# Swapping residues in a nanobody against a Thalassotalea DUF3630 family protein

Target sequence: MKLTQINSHTVRLDLANQWDQEQALSLSQEILGKLGEHQVIETIAGADRFDCRFRFAEQDFVLHFEHYSESCWIEADDEFNELGIAPLLPVLIKR

Starting nanobody sequence: QVQLVESGGGLVQPGGSLRLSCAASGFTLSDYDMYWVRQAPGKGPEWLSHMYYGGSYIKYTDSVKGRFTISRDNAKNTLYLQMNSLKPDDTAVYYCVASGHGPDGPRYWGQGTQVTVSS

Predicted structure:
Amino acid sequence: MKLTQINSHTVRLDLANQWDQEQALSLSQEILGKLGEHQVIETIAGADRFDCRFRFAEQDFVLHFEHYSESCWIEADDEFNELGIAPLLPVLIKR
Amino acid sequence: QVQLVESGGGLVQPGGSLRLSCAASGFTLSDYDMYWVRQAPGKGPEWLSHMYYGGSYIKYTDSVKGRFTISRDNAKNTLYLQMNSLKPDDTAVYYCVASGHGPDGPRYWGQGTQVTVSS
Repeated sequence: MKLTQINSHTVRLDLANQWDQEQALSLSQEILGKLGEHQVIETIAGADRFDCRFRFAEQDFVLHFEHYSESCWIEADDEFNELGIAPLLPVLIKR
Repeated sequence: QVQLVESGGGLVQPGGSLRLSCAASGFTLSDYDMYWVRQAPGKGPEWLSHMYYGGSYIKYTDSVKGRFTISRDNAKNTLYLQMNSLKPDDTAVYYCVASGHGPDGPRYWGQGTQVTVSS
């Protein structure tokens, strides 16, 4: 898994293998498993997208899978996140 | 060319109601994630509501839950914000925002419409 930071609030995840919508839940669990302690707040599944809102280190984030753009990314929640994506980067880089 | 034009702002007394409109042109509004954002004088922007493209999911920030309702009319390509029980703290410029697909999808902002809540 390769990370590309787009801006202070958004990091794109380049996954090693192609994925489809049916794999989004299991991939989300795998990615969030790298964080250690976290809390899943909600998951939203649609026909071509899967979003998982989670809390980590007292900050809220959304993990996005979108089939239309073939993209997976994490963004800081605009309302409930003061630090942007920075708290996640060291933990996601660890394997 | 993509354009978002807000309207319906104005002066209203506390407890009153307003309905804001956001007319979209140059794209199909239901293909984009849509937001309402407000900015009060001297403050940063506050993201009030989010509607997923397709309309299947709607979120509100706590300060407006139960008072504000986001909706859209796909035939008119227009987004709405119904604002009830208005308070002086709701005074701000209100913007609609459209977000494209993916992590680098473009964001388009309208010009904003002023809402003033005052006795």

Every structure and binding effect described here is a computer prediction, not a measurement.

## Tyrosine 53 to lysine

If a nanobody variant swapping tyrosine 53 to lysine were built, would it be expected to outbind the starting design? Probably not; it would fall far short.

In the starting design, Tyr53 of the CDR2 loop hydrogen bonds to the target's Asp48 and Glu66 and rests against Asp48 and Arg49. Lysine might seem a good partner for those acids, yet the variant finds no dependable placement on the target. The ring may matter more than an added charge. The starting design remains the incumbent, the one to beat.

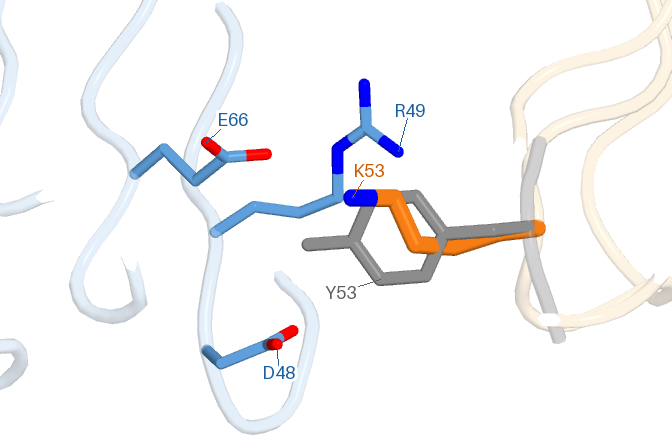
Tyrosine 53 to lysine is overlaid on the earlier pose, with the old side chain gray, the new one orange, and target residues Asp48, Arg49 and Glu66 blue. Each close-up shows one of several predicted models, with close polar atoms joined by dashes; the discussion ignores those that don't recur across predictions.

## Proline 103 to tyrosine

Would swapping proline 103 to tyrosine improve, impair or maintain predicted binding? It likely impairs it.

Pro103, in the nanobody's CDR3 loop, nestles against the target's Arg12, Ser71 and Trp73. Proline is compact and restricts the backbone, whereas tyrosine is much bulkier and leaves the backbone freer. The variant's position on the target is uncertain, so a poorer fit is only an inference.

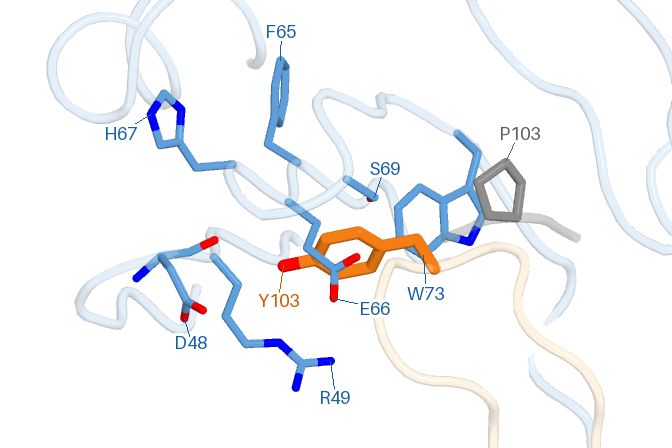
Proline 103 to tyrosine is overlaid on the earlier pose, near target residues including Glu66, Ser69 and Trp73.

## Glycine 102 to asparagine

Is swapping glycine 102 to asparagine predicted to make the nanobody stickier toward the target? No, likely much less sticky.

Gly102 in CDR3 makes a backbone hydrogen bond to the target's Glu66. Asparagine has the same backbone atoms, but no convincing complex emerges with it. Perhaps the loop can approach Glu66 only when there is no side chain here to accommodate.

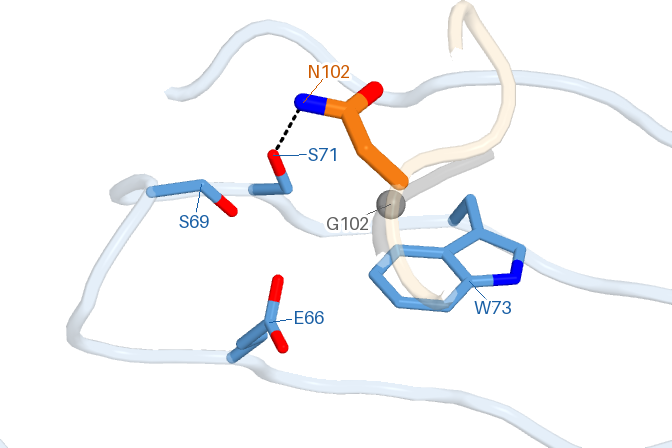
Glycine 102 to asparagine is shown with target residues Glu66, Ser69, Ser71 and Trp73.

## Tyrosine 52 to tryptophan

Assuming the tyrosine 52 to tryptophan variant were made, would it be expected to beat the incumbent at binding? Most likely, yes.

Tyr52 in CDR2 lies against the target's Ile44, Arg49 and Asp51 and hydrogen bonds to Asp51. Tryptophan keeps all of this and also reaches the target's Ala45 and Gly46. Its larger ring system plausibly covers more surface while still offering a hydrogen bond donor.

Elsewhere, the nanobody's Arg107 gains a salt bridge to the target's Asp78, and its Lys59 stops leaning on the target's Arg53, so the benefit may not be wholly local. Trp52 is carried forward in the new incumbent.

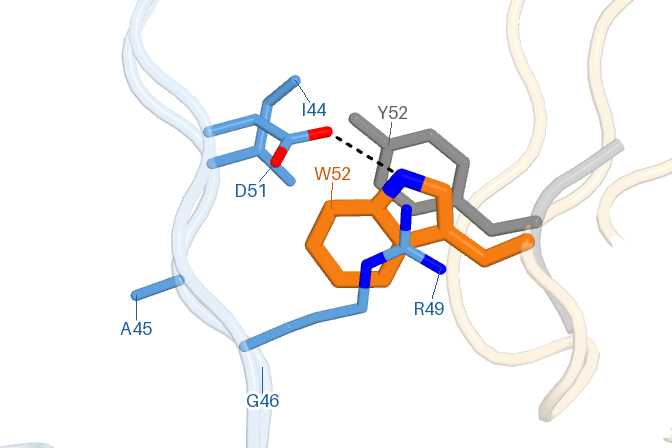
Tyrosine 52 to tryptophan is shown with target residues Ile44, Ala45, Gly46, Arg49 and Asp51.

## Arginine 107 to phenylalanine

Does swapping arginine 107 to phenylalanine strengthen predicted binding, weaken it or leave it alone? It likely weakens it greatly.

Arg107 in CDR3 forms the incumbent's salt bridge to the target's Asp78. Phenylalanine has neither a charge nor a side-chain donor to offer a carboxylate, and the variant cannot be placed reliably. Losing that pairing is a reasonable explanation, and Arg107 stays.

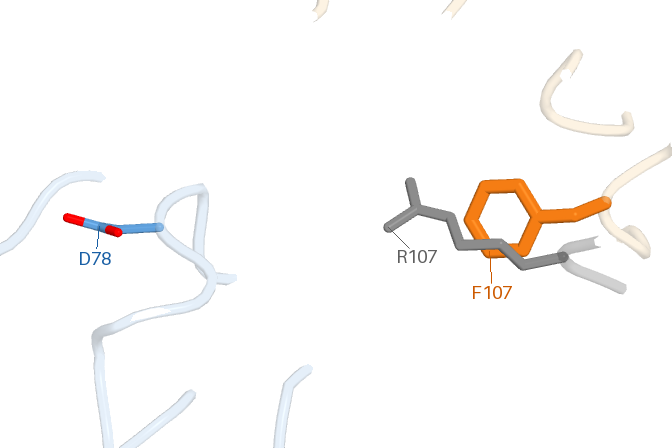
Arginine 107 to phenylalanine is shown with the target's Asp78.

## Tyrosine 57 to proline

Should the nanobody cling more tightly after swapping tyrosine 57 to proline? No, it is predicted to cling far less well.

Tyr57 in CDR2 hydrogen bonds to the target's Glu42 and sits against Ile44, suiting a spot where an acid lies beside a greasy side chain. Proline lacks both the reach and the hydroxyl, and it may also distort the backbone. No trustworthy binding arrangement appears.

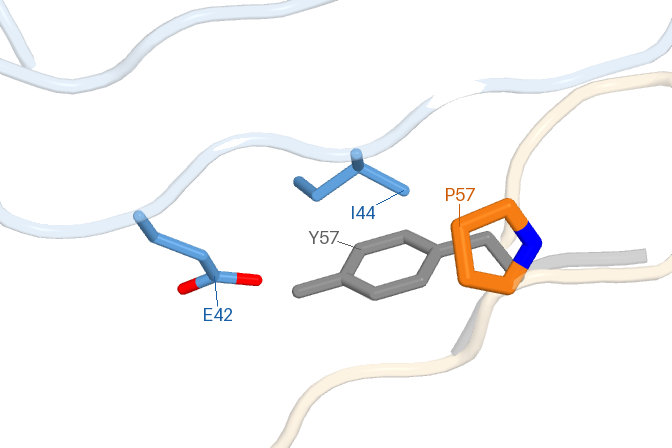
Tyrosine 57 to proline is overlaid on the earlier pose, beside target residues Glu42 and Ile44.

## Tyrosine 35 to glycine

Would a variant swapping tyrosine 35 to glycine be expected to outbind the incumbent? Probably not; it would trail by a wide margin.

Tyr35 in CDR1 only grazes the target's Asp78. Gly35 makes no consistent contact, and the nanobody docks differently. So slight a contact hardly explains so large a loss. The ring may instead support the nanobody's own binding loops.

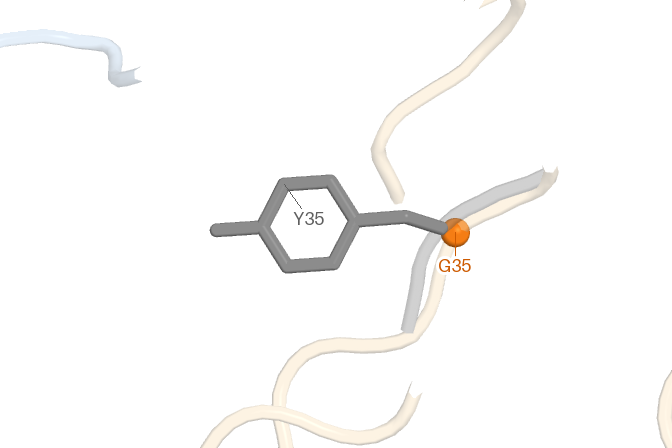
Tyrosine 35 to glycine is shown with the old nanobody overlaid on the new pose and no target residue close enough to draw.

## Tyrosine 57 to glycine

Is predicted binding improved, impaired or maintained by swapping tyrosine 57 to glycine? It is likely impaired severely.

Glycine removes the CDR2 side chain that meets the target's Glu42 and Ile44, and the variant has no well-defined seat on the target. Since flexible glycine and rigid proline both fare badly, the missing tyrosine is a simpler explanation than backbone stiffness alone.

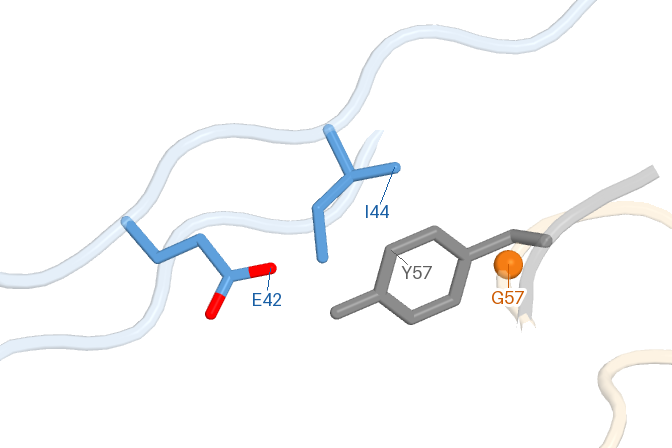
Tyrosine 57 to glycine is overlaid on the earlier pose, beside target residues Glu42 and Ile44.

## Proline 103 to aspartate

Is swapping proline 103 to aspartate expected to give a stickier nanobody? No, likely a far less sticky one.

Pro103 touches the target's Arg12, so an acid here could in principle form a salt bridge. However, it also lies against the target's Ser71 and Trp73, and burying a carboxylate beside an aromatic ring means shedding water at a cost. That may be the difficulty, though the modelled complex is too uncertain to show it.

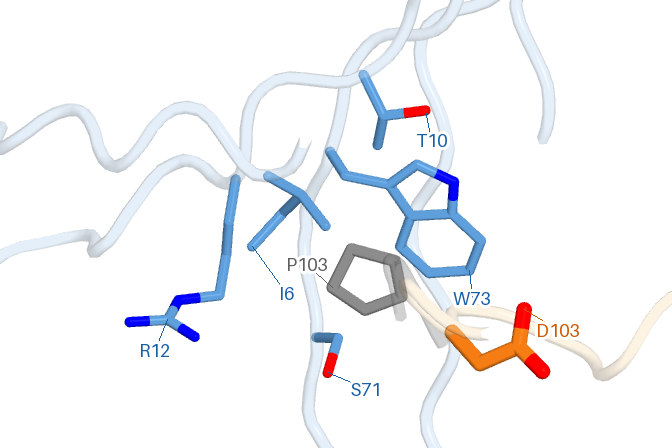
Proline 103 to aspartate is overlaid on the earlier pose, near target residues including Arg12, Ser71 and Trp73.

## Tyrosine 53 to arginine

If the tyrosine 53 to arginine variant were built, would it be expected to bind better than the incumbent? Probably not; it is predicted to lag far behind.

The incumbent's Tyr53 hydrogen bonds to the target's Asp48 and Glu66 and presses against Arg49 and Glu66. Arginine, like lysine, leaves the docking unresolved. Both replace an aromatic ring with a flexible, positive side chain, which may sit poorly beside the target's Arg49 despite the nearby acids.

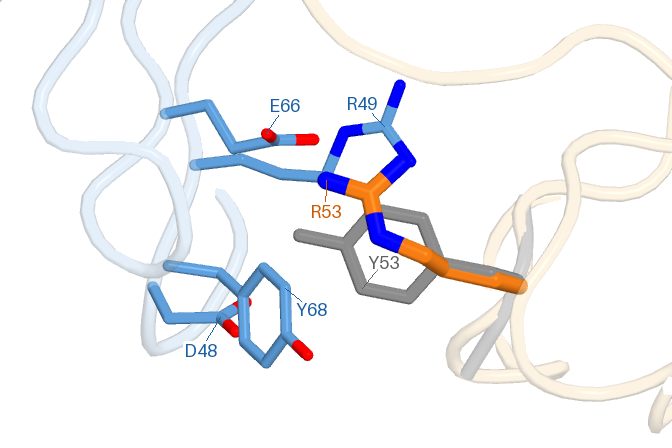
Tyrosine 53 to arginine is overlaid on the earlier pose, with target residues Asp48, Arg49, Glu66 and Tyr68.

## Histidine 101 to arginine

Would swapping histidine 101 to arginine help predicted binding, hurt it or make no difference? It likely hurts.

His101 in CDR3 hydrogen bonds to the target's Glu66 and fits against Glu66 and Tyr68, whereas arginine merely brushes them. The nanobody also loses the Gly102 backbone bond to Glu66 and the Arg107 salt bridge to the target's Asp78.

In exchange, its Lys59 settles against the target's Arg53 and its Asp104 pairs with the target's Arg12. These gains apparently do not make up for the loosened hold around Glu66, and His101 stays.

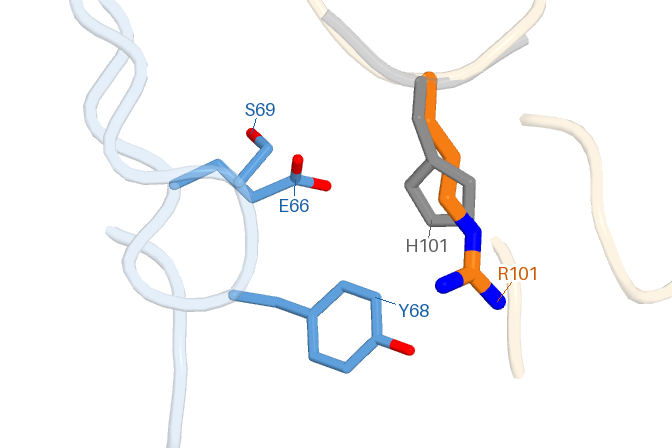
Histidine 101 to arginine is shown with target residues Glu66, Tyr68 and Ser69.

## Proline 103 to glutamate

Might swapping proline 103 to glutamate tighten the nanobody's grip? No, the predicted grip is much weaker.

Glutamate reaches farther than aspartate, but it too yields no credible complex. Extra length does not rescue an acid here, which suggests that proline's snug fit against the target's Arg12, Ser71 and Trp73 is worth more than a possible charge pair.

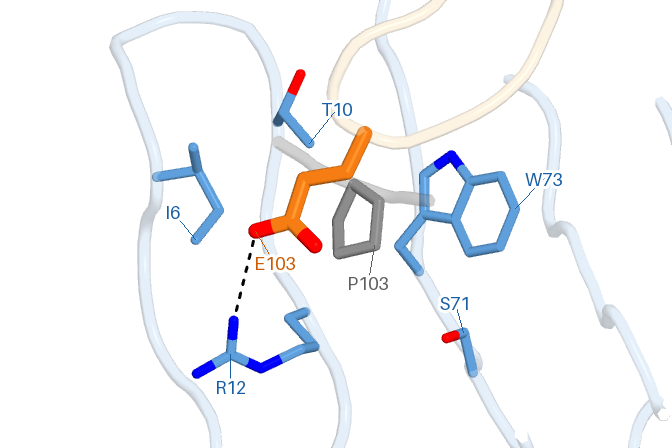
Proline 103 to glutamate is shown with target residues Ile6, Thr10, Arg12, Ser71 and Trp73.

## Lysine 59 to arginine

Assuming the lysine 59 to arginine variant were built, would it be expected to surpass the incumbent at binding? Most likely, yes.

In the incumbent, Lys59 of CDR2 forms a salt bridge with the target's Glu42 while lying near the like-charged Arg53. Arginine keeps both relationships and adds direct packing against Arg53. Flat guanidinium groups can lie together despite their charges, especially with an acid nearby, which may explain the gain.

The nanobody's Asp104 also gains a salt bridge to the target's Arg12 and could contribute. The new incumbent carries both Trp52 and Arg59.

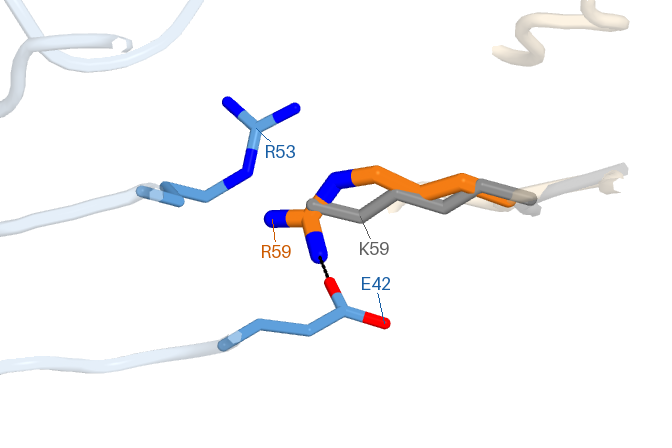
Lysine 59 to arginine is shown with target residues Glu42 and Arg53.

## Histidine 101 to tyrosine

Does swapping histidine 101 to tyrosine raise, lower or preserve predicted affinity? It likely lowers it sharply.

The nanobody adopts a different pose, with Tyr101 against the target's Arg49, Glu66 and Trp73. Histidine's hydrogen bond to Glu66 and its contact with the target's Tyr68 are gone. An aromatic ring alone seems insufficient, and tyrosine may be too long for the original arrangement.

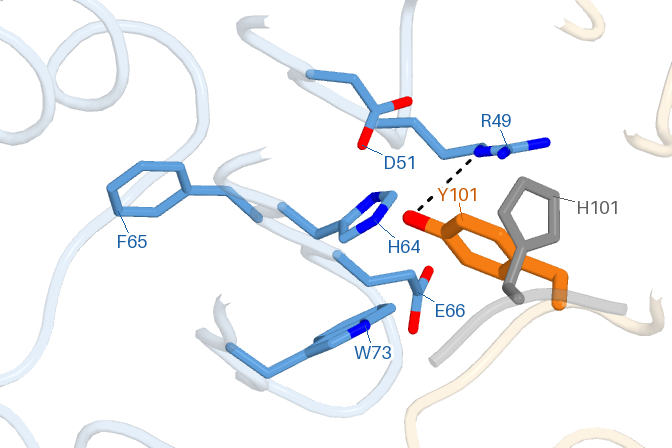
Histidine 101 to tyrosine is shown with the old nanobody overlaid on the new pose, near target residues including Arg49, Glu66 and Trp73.

## Histidine 101 to arginine, alongside Arg59

With Arg59 now in the nanobody, is swapping histidine 101 to arginine predicted to make it stickier? No, likely far less sticky.

Arginine again only skims the target's Glu66 and Tyr68, giving up histidine's hydrogen bond and close fit. This time a backbone hydrogen bond between the nanobody's framework residue Trp47 and the target's Glu79 is also lost. Both replacements tried at 101 are larger than histidine, so size may be the common problem.

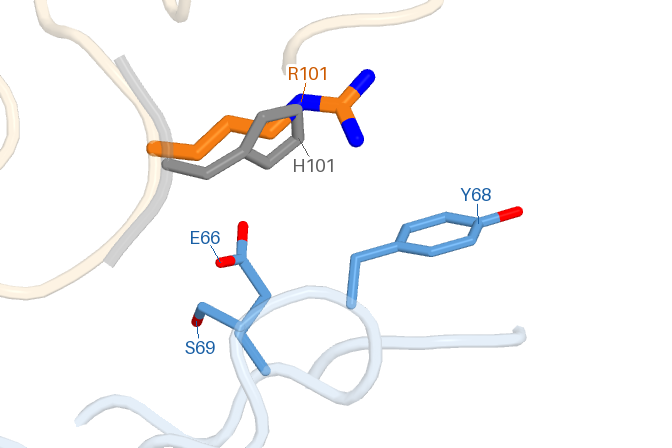
Histidine 101 to arginine is shown beside the target's Glu66, Tyr68 and Ser69.

## Tyrosine 57 to arginine

Would a variant swapping tyrosine 57 to arginine be expected to bind better than the incumbent? Probably not; it is predicted to fall well short.

Arginine could in principle pair with the target's Glu42, but the variant settles into no clear position. It may cover the target's Ile44 less well than tyrosine does, and the nanobody's Arg59 already engages Glu42. As with proline and glycine, losing the hydroxyl-bearing ring is the likely cost.

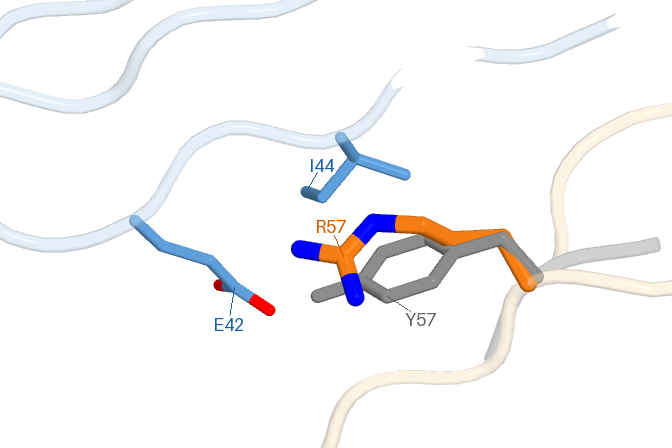
Tyrosine 57 to arginine is overlaid on the earlier pose, beside target residues Glu42 and Ile44.

## Proline 103 to arginine

Will swapping proline 103 to arginine improve, impair or maintain modelled binding? It likely impairs it heavily.

The pose changes, and residue 103 leaves the target's Arg12, Ser71 and Trp73. Arginine instead lies against the target's His9 and Asp77, with a backbone hydrogen bond to Glu75 and a salt bridge to Glu79. Its bulk and repulsion from Arg12 may disfavor the original site. Attractive contacts at one residue need not mean a better interface overall.

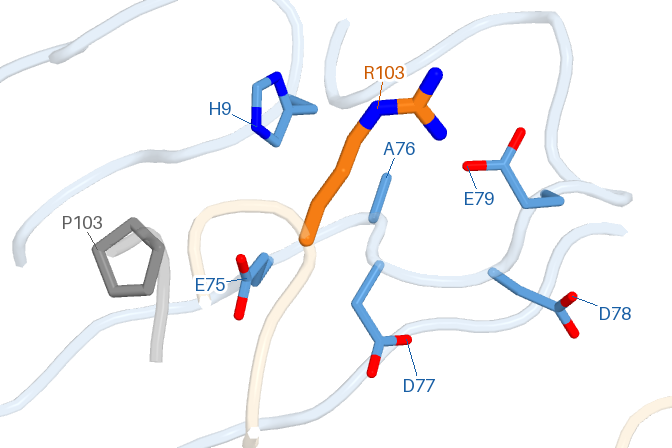
Proline 103 to arginine is shown with the old nanobody overlaid on the new pose, near target residues including His9, Glu75, Asp77 and Glu79.

## Glycine 102 to tyrosine

Is the nanobody predicted to stick better after swapping glycine 102 to tyrosine? No, likely much worse.

Tyrosine adds a large ring where the CDR3 backbone hydrogen bonds to the target's Glu66, and no reliable complex results. Together with the asparagine variant, this suggests that the turn needs glycine's small size or its unusual backbone freedom.

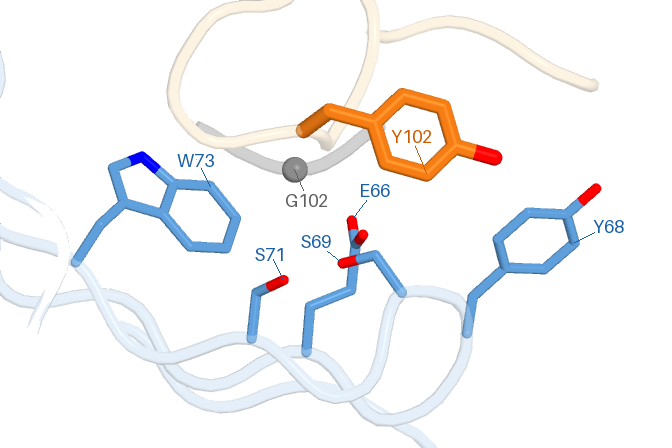
Glycine 102 to tyrosine is overlaid on the earlier pose, near target residues including Glu66, Tyr68 and Trp73.

## The resulting design

The best design combines tyrosine 52 to tryptophan with lysine 59 to arginine. It is predicted to bind far better than the starting nanobody, although confidence in its modelled interface is only moderate.

Final nanobody sequence: QVQLVESGGGLVQPGGSLRLSCAASGFTLSDYDMYWVRQAPGKGPEWLSHMWYGGSYIRYTDSVKGRFTISRDNAKNTLYLQMNSLKPDDTAVYYCVASGHGPDGPRYWGQGTQVTVSS

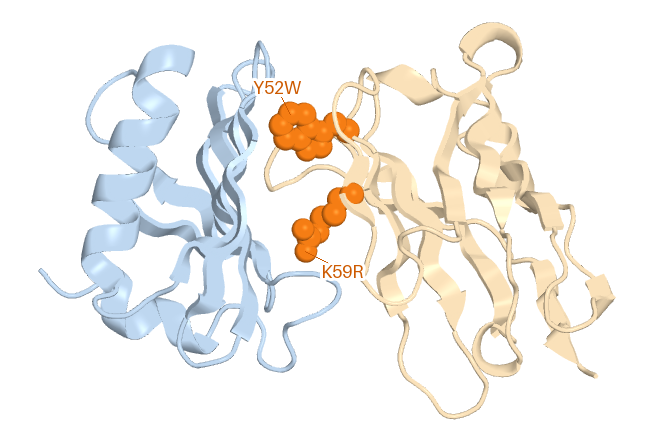
The whole final complex is shown with the target pale blue, the nanobody pale orange, and the swapped side chains Trp52 and Arg59 as orange spheres.

## What this target wants from a binder

The predictions favor aromatic side chains in CDR2 that both pack and hydrogen bond. Trp52 covers the target's Ile44, Ala45, Gly46 and Arg49 while bonding to Asp51. Tyr53 bonds to the target's Asp48 beside Arg49 and Glu66, and Tyr57 spans the target's Glu42 and Ile44.

In CDR3, they favor a compact turn, with His101 and Gly102 holding the target's Glu66, and Pro103 fitting against the target's Arg12, Ser71 and Trp73. Around these, the nanobody's Asp33, Arg59, Asp104 and Arg107 form salt bridges with the target's Arg49, Glu42, Arg12 and Asp78, respectively, though no swap tests Asp33 or Asp104.

The predictions argue against trading Tyr53 or Tyr57 for a positive charge, enlarging His101 or Gly102, or putting charge or bulk at Pro103. They also disfavor removing the charge at 107 or stripping the tyrosine side chain from 57 or 35. Although this site is rich in acids, the predicted gains come from conservative swaps that keep a residue's polar contacts and extend its packing.